Client: My target is an antitoxin SocA-like Panacea domain-containing protein from Odoribacteraceae.

Target sequence: MVYGIFVVYLYYKQLQLKLITMSGFPFNERKALAAVLFVLKEMGGKVDKHKLAKILYYADEKHLLRYARPVTGDRYVAMPYGPVPSRIYDGVKQTVGLPLFQEALNLDGNAVISDQFPDMKLLSKTDVECLSESIQENKDLQFWDLVNKSHKEAYNKACGGTISVLDMAKEAGASDEMIEYINELMSDYQAIC

Starting minibinder: DELEELEELSEDEKAERFQALYEVVFSGEIDPGDLLQKLEKLQRYALLVQVGASSKVSIEEAMEMHKRIRERLAEARAEAAAQ

Modelled complex:
């Protein structure tokens, strides 16, 4: 046995475990920005960052239920005021680098602002469907209505940690067959990555 | 290279590419020596082009196609390992 091979194998196992505890689906910054800019455009160029996070969360629930995949692939964390997409939320807050977010978005207090248009080529028809429906359902809800709406089984089961994609799908109403399919897709993505 | 080509296409165009490859693998005569490579490519296409999310293939069809790909790929890999 060569020491280098064994150490690489252990490191690879740890990377795979880390990928499993993340969303389980790939994240693409350009697509994530397109989704955020789509929400901003539909909201008149400005949206509260907490509302943005919830719109994305419920769009992902819809997309998982109907199409077995998330829109953005970001990991959701059960923060005190509800689920947030970890990388997107940090990018919006300008706290950790998503360079394309830093170029495209401005934050004024809690308001996320941009006059840029989404690259619609990056959003499938089903992405737009789920984003549009989530926008319409959540645009007029007040802060505490959104917080209370988001404190459901998937959020609570996470206990302040990562919200499971499978639990999001279950909460959205996915059948056992769909849950198994989503799990198989996550496994296949892991095998490619 | 494959990713760059696919990123230039609409979701419907990506789905058409996936469907064409699916037909070659499952309906066409395929060189046994190429089967494993084409199945692996087909699986990547199915994951990257999000066929189940397109207007051309329903989610139910995508689930069945994906299951068929997974089963055939496992079979082909087992056959290759037995050589």
């Amino acid at each position: 046995m060569v020491y280098g091979i064994f150490v690489v194998y252990l490191y690879y196992k740890q990377l795979q475990l880390k990928l499993i505890t993340m969303s389980g689906f790939p994240f693409n910054e350009r697509k994530a920005l397109a989704a955020v800019l789509f929400v901003l455009k539909e909201m008149g160029g400005k949206v509260d960052k907490h509302k943005l996070a919830k719109i994305l969360y419920y769009a992902d629930e819809k997309h998982l239920l109907r199409y077995a995949r998330p829109v953005t692939g970001d990991r959701y964390v059960a923060m005190p005021y509800g689920p947030v997409p970890s990388r997107i939320y940090d990018g919006v807050k300008q706290t950790v680098g998503l360079p394309l977010f830093q170029e495209a978005l401005n934050l004024d207090g809690n308001a996320v602002i941009s006059d840029q248009f989404p690259d619609m080529k990056l959003l499938s028809k089903t992405d737009v469907e789920c984003l549009s429906e989530s926008i319409q359902e959540n645009k007029d809800l007040q802060f505490w209505d959104l917080v209370n709406k988001s404190h459901k089984e998937a959020y609570n089961k996470a206990c302040g940690g990562t919200i499971s994609v499978l639990d999001m799908a279950k909460e959205a109403g996915a059948s056992d067959e769909m849950i198994e399919y989503i799990n198989e897709l996550m496994s296949d993505y892991q095998a490619i990555c | 290279d494959e990713l760059e080509e696919l990123e230039e296409l609409s979701e419907d165009e990506k789905a058409e590419r996936f469907q064409a490859l699916y037909e070659v693998v499952f309906s066409g005569e395929i060189d046994p020596g190429d089967l494993l490579q084409k199945l692996e490519k087909l699986q990547r296409y199915a994951l990257l082009v999000q066929v189940g999310a397109s207007s051309k293939v329903s989610i139910e069809e995508a689930m069945e196609m994906h299951k068929r790909i997974r089963e055939r790929l496992a079979e082909a890999r087992a056959e290759a390992a037995a050589q």

How does it sit?

Consultant: Every structure and binding change here is computed, not measured. On binder helix 3, A46 and L47 make backbone hydrogen bonds to target R69, while L47 lies against target D188, Y189 and I192. On helix 4, M63, H66 and R70 line the target helix running through Y181 and D188.

Client: The first round changes L to I at position 39, K to L at 41, A to L at 46 and K to S at 56. Only A46 had a steady contact, with target R69. Is affinity expected to increase?

Consultant: Yes, an increase is expected, making this the incumbent, our best so far. The pose shifts, L46 keeps the backbone bond, and L41 meets target Y3, V7 and L10. Covering that hydrophobic patch may help, though no substitution is isolated.

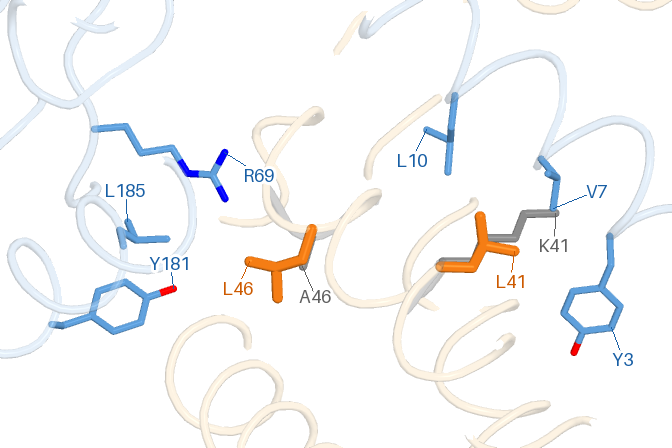
A to L at 46 and K to L at 41 near target Y3, V7, L10 and R69, with old side chains gray, new ones orange and target residues blue. These views use one predicted model apiece and draw its polar contacts as dashes; the text counts only contacts that most of the models share.

Client: Next, L to M at position 6, A to G at 53, A to Q at 62 and R to Y at 70. The old residues touched target Y9, T126, Y181 (faintly), and E184 and D188, respectively. Does predicted recognition improve?

Consultant: Yes, and all four carry forward. M6 spreads across target I5, F6 and Y9, while Q62 hydrogen-bonds to target Y181. Those gains may outweigh the salt bridge to target D188 that Y70 gives up.

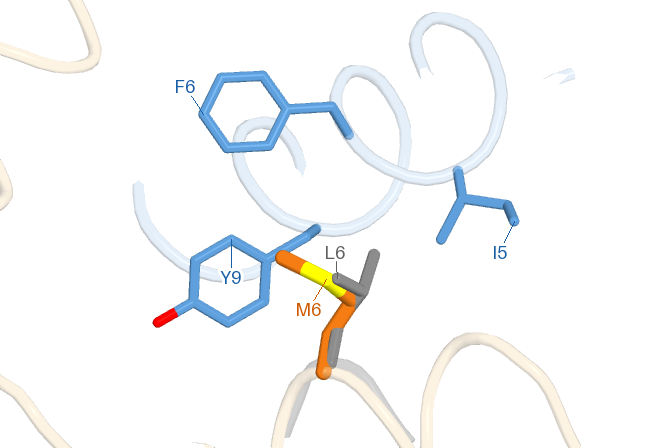
L to M at 6, with target I5, F6 and Y9.

Client: Now E to P at position 7, E to R at 8, R to D at 44 and G to E at 53. E8 paired with target K121; the others made glancing contacts. Is binding estimated to strengthen, weaken or hold?

Consultant: It weakens greatly, by this estimate. D44 pairs with target K13 and E53 meets target S124 and T126, but the binder shifts, breaking backbone bonds from L47 and V49 to target R69. Proline may also distort helix 1.

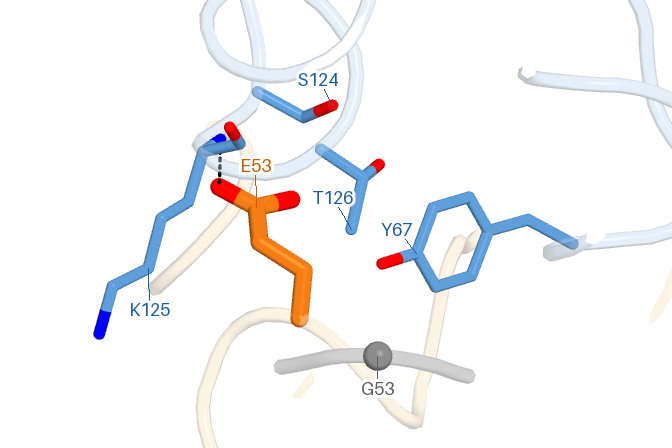
G to E at 53, with target Y67, S124, K125 and T126.

Client: Take Q to R at position 43 and G to A at 53. Q43 grazed target I192, and G53 grazed target Y67, K125 and T126. Verdict?

Consultant: Strongly detrimental, as modelled. Both contacts stay faint, but the pose moves and Q50 loses its hydrogen bond to target R69. Perhaps the loop needs glycine's flexibility; the contacts explain little.

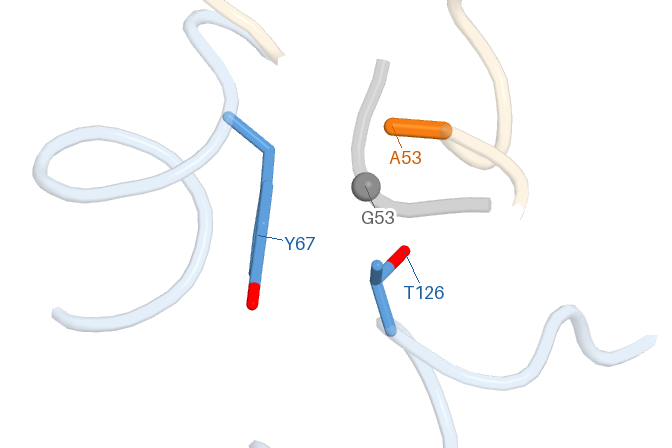
G to A at 53, with target Y67 and T126.

Client: Then L to F at position 9, K to R at 14, K to F at 38 and H to M at 66. These touched target K121 (lightly), Y9, Y3, and Y181, L185 and D188, respectively. Does binding go down?

Consultant: Yes, predicted binding falls sharply. M66 still rests on target Y181 but lacks histidine's hydrogen bonds to target Y181 and D188, a plausible cost. The backbone bonds from L46 and L47 to target R69 also disappear.

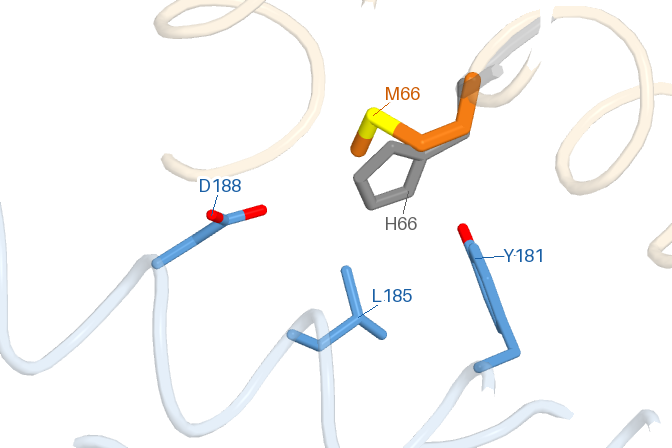
H to M at 66, with target Y181, L185 and D188.

Client: Consider K to W at position 14, L to W at 46, V to D at 49 and V to Y at 51. K14 bonded to target Y9, L46 and V49 to target R69, and V51 had no steady partner. Is higher affinity expected?

Consultant: No; a large decrease is expected. Y51 covers target K121 through S124, and W14 meets target Y9 and L10, yet positions 47 and 49 lose their bonds to target R69. The added bulk may displace the binder.

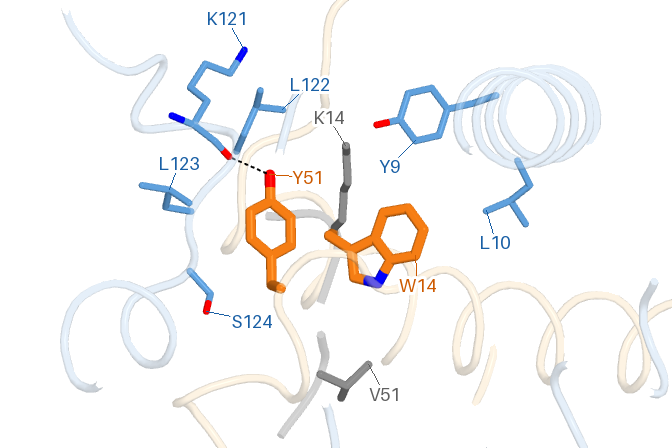
V to Y at 51 and K to W at 14, with target Y9, L10 and K121 through S124.

Client: What about M to L at position 6, S to T at 10, Q to R at 50 and G to A at 53? M6 covered target I5, F6 and Y9, Q50 touched target H63 and R69, and the others made light contacts. Is recognition improved?

Consultant: No, predicted recognition worsens. R50 forms a salt bridge with target D127 but approaches positively charged target K31. That repulsion may contribute.

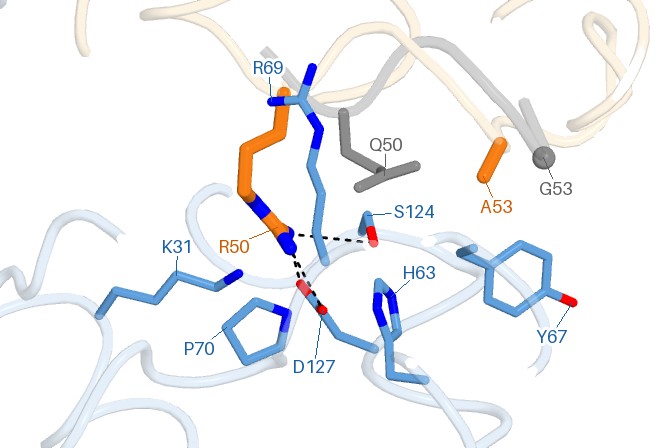
Q to R at 50 and G to A at 53, with target K31, H63, R69 and D127.

Client: Next, K to R at position 14, L to M at 41, Y to F at 45 and M to I at 63. They touched target Y9, V7, F6, and E177 and Y181, respectively. Your best estimate for binding?

Consultant: Much weaker, by this estimate. F45 adds target L10, but R14 drops its hydrogen bond and I63 misses target E177. L47 and V49 also release target R69, which may matter more than the added packing.

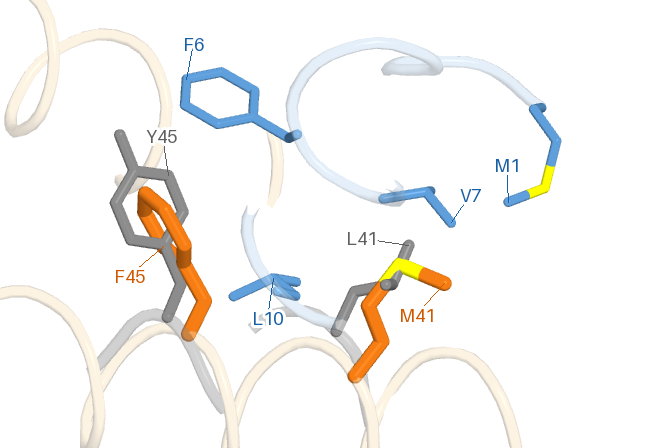
L to M at 41 and Y to F at 45, with target F6, V7 and L10.

Client: Now M to L at position 6, G to M at 33, G to A at 53 and Q to V at 62. M6 covered target I5, F6 and Y9, G33 was free, G53 barely engaged, and Q62 bonded to target Y181. Verdict?

Consultant: Detrimental, in the prediction. L6 loses steady contact, and valine's side chain cannot hydrogen-bond to target Y181. Either loss could contribute.

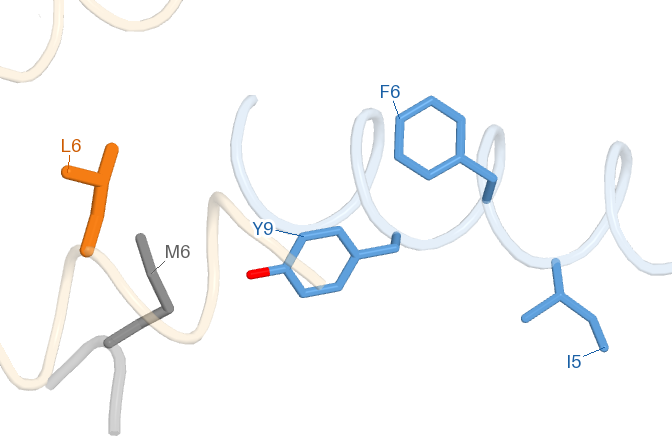
M to L at 6, with target I5, F6 and Y9.

Client: Try E to K at position 11, G to P at 52, M to E at 63 and Y to I at 70. They touched target L122 through S124, Y67 and T126 (faintly), E177 and Y181, and D188, respectively. Does binding drop?

Consultant: Yes, steeply in the model, which cannot place the binder reliably. I can only speculate that K11 is repelled by target K121 and K125, or E63 by target E177.

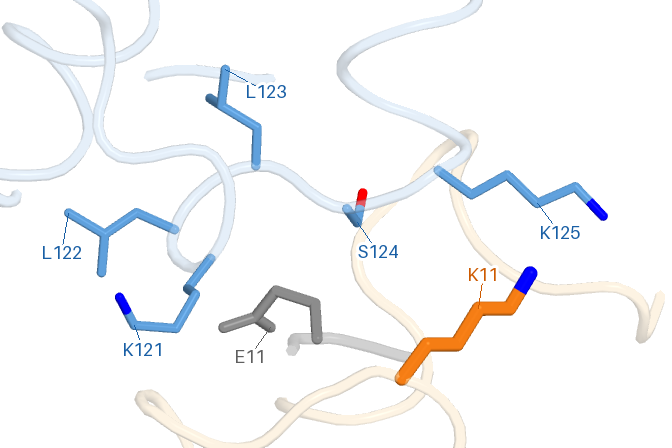
E to K at 11, overlaid on the earlier pose, with target K121 through K125.

Client: Then E to W at position 11, L to E at 48, V to W at 49 and H to M at 66. They touched target L122 through S124, L17, R69, and Y181, L185 and D188, respectively. Should we expect greater affinity?

Consultant: No; expect a large decrease. W11 reaches target R69, but positions 46, 47 and 49 all lose their backbone bonds to it. M66 again lacks hydrogen bonds. New packing seems a poor substitute for this polar network.

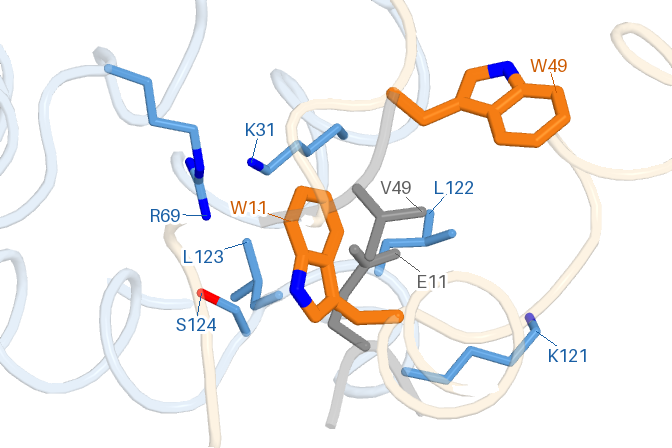
E to W at 11 and V to W at 49, with target R69 and K121 through S124.

Client: Take E to A at position 8, L to I at 9, L to M at 21 and V to I at 49. E8 paired with target K121, which L9 brushed; L21 touched target Y3, and V49 bonded to target R69. Does recognition improve?

Consultant: No; predicted recognition is essentially unaffected, and the incumbent stays. A8 loses the salt bridge and I49 only skims target Y9 and R69, so neither original bond seems indispensable.

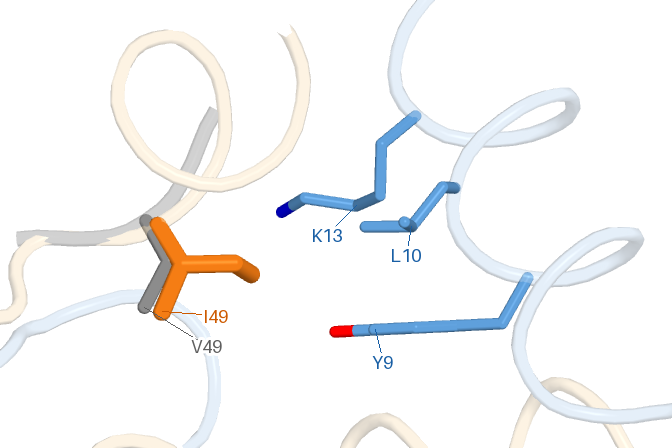
V to I at 49, with target Y9, L10 and K13.

Client: Next, L to F at position 3, E to A at 8, L to W at 41 and R to K at 44. They touched target V8, K121, V7 and, lightly, Q14. Is binding strengthened, weakened or preserved?

Consultant: Roughly preserved, by this estimate, so nothing carries forward. F3 meets target Y9 and Y12, and W41 adds target L10. This patch apparently tolerates larger hydrophobic residues without clearly rewarding them.

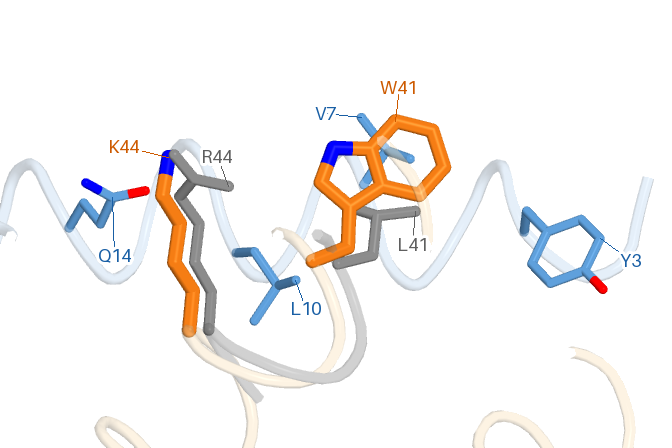
L to W at 41 and R to K at 44, with target V7, L10 and Q14.

Client: Now P to E at position 32 and Y to R at 70. P32 had no steady partner, and Y70 lay against target D188. Verdict?

Consultant: Beneficial, as predicted, and this becomes the incumbent. R70 restores the salt bridge to target D188; elsewhere, Q62 bonds to target R69 and D12 to target K125's backbone. Charge pairing is the likelier cause, though E32, which contacts nothing, could help indirectly.

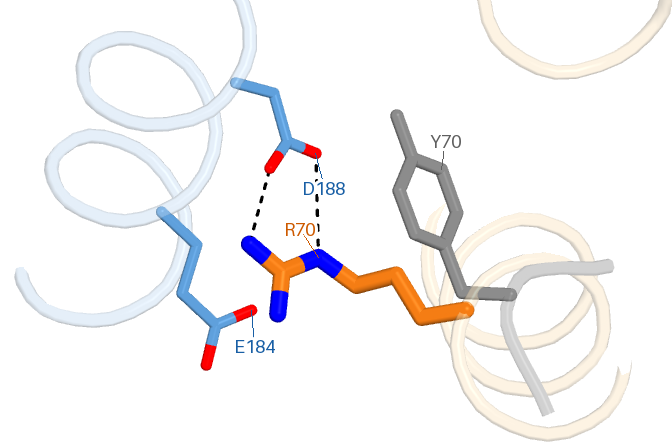
Y to R at 70, with target E184 and D188.

Client: Consider M to L at position 6 and Q to R at 50. In this incumbent M6 has no steady contact, while Q50 touches target H63 and R69. Does binding go down?

Consultant: Yes, in the model it does. L6 gains packing and R50 pairs with target D127, but R50 also nears target K31 and R69. Like charges may offset those gains as the pose shifts.

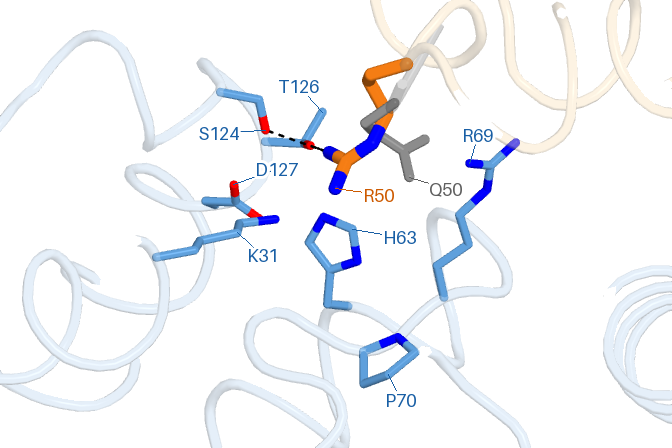
Q to R at 50, with target K31, H63, R69 and D127.

Client: And A to H at position 15 with Q to R at 50? A15 had no steady contact; Q50 touched target H63 and R69. Is an affinity gain expected?

Consultant: No; a large decrease is expected. H15 finds no partner, and R50 again pairs with target D127 beside target K31. Every design with R50 loses ground, suggesting neutral glutamine fits better, though the contacts don't explain this drop's size.

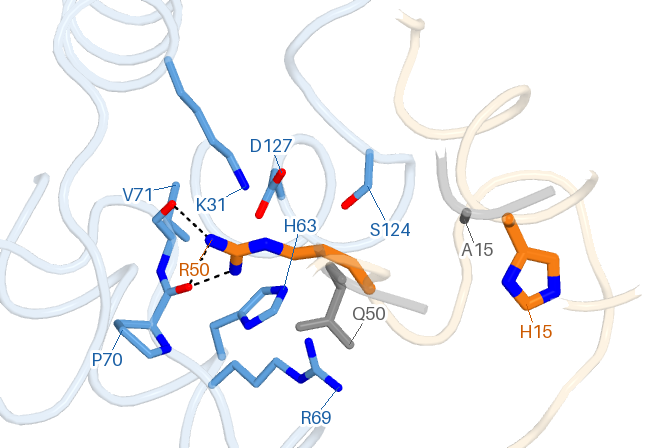
Q to R at 50 and A to H at 15, with target K31, P70, V71 and D127.

Client: Then E to R at position 2, E to F at 7, V to L at 49 and H to K at 66. E2 was free, E7 brushed target K121, V49 bonded to target R69, and H66 to target Y181 and D188. Is recognition better?

Consultant: No, predicted recognition worsens greatly. K66 forms salt bridges with target E184 and D188 but loses the bond to target Y181, and positions 46, 47 and 49 release target R69. Histidine's geometry may matter more than charge.

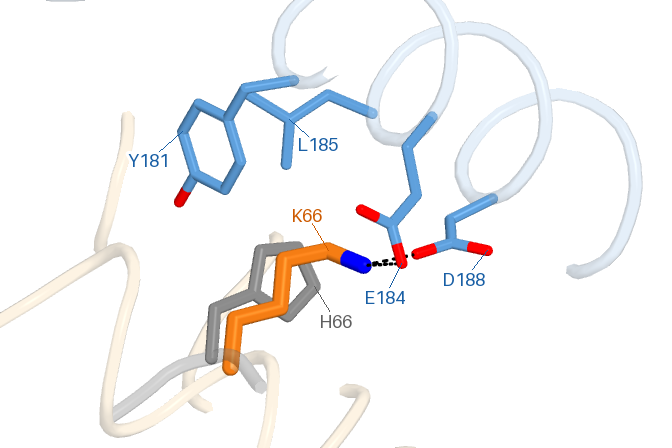
H to K at 66, with target Y181, E184, L185 and D188.

Client: Take E to A at position 2, E to Q at 7, L to M at 21 and Q to M at 62. E2 and L21 were free, E7 brushed target K121, and Q62 bonded to target R69 and Y181. Your estimate for binding?

Consultant: It weakens, by this estimate. A2, Q7 and M21 gain packing near the target's N-terminus, but M62 loses both hydrogen bonds and the backbone bonds to target R69 vanish. Those losses probably dominate.

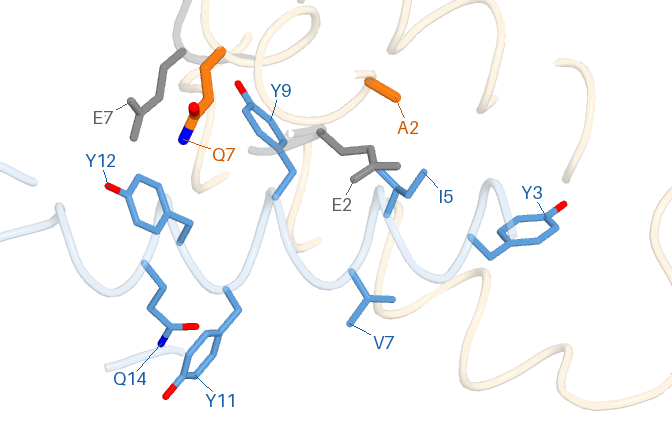
E to Q at 7 and E to A at 2, with target I5, Y9 and Y12.

Client: Which design comes out best?

Consultant: The incumbent that gained E32 and regained R70. It is predicted to bind far better than the start, with a confidently modelled interface.

Final sequence: DELEEMEELSEDEKAERFQALYEVVFSGEIDEGDLLQKIELLQRYLLLVQVGGSSSVSIEEQMEMHKRIRERLAEARAEAAAQ

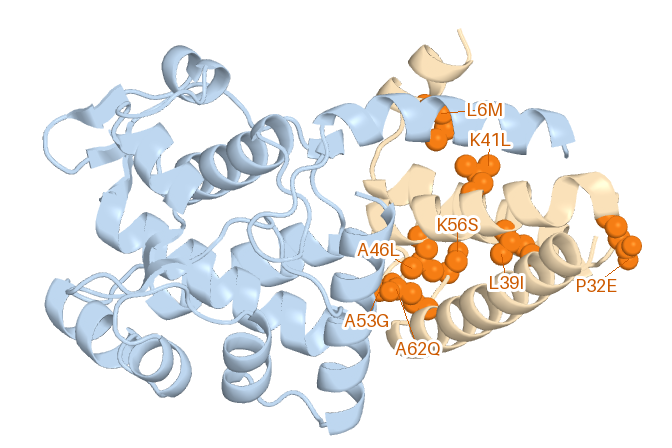
The final complex, target pale blue and binder pale orange, with side chains that differ from the start as orange spheres.

Client: What does this target want?

Consultant: The predictions favor a binder that holds target R69 through the backbone of positions 46, 47 and 49, supported by neutral glutamines at 50 and 62. They favor hydrophobic side chains at 47, 59 and 63, against target Y189, Y67 and Y181 respectively. Histidine at 66 suits target Y181 and D188, arginine at 70 complements target D188, and glutamate at 11 fits beside target K121 through S124.

They disfavor arginine at 50, replacing H66, Q62 or G53, and bulky additions that dislodge the backbone from target R69. Since substitutions always came in groups, these preferences remain inferences.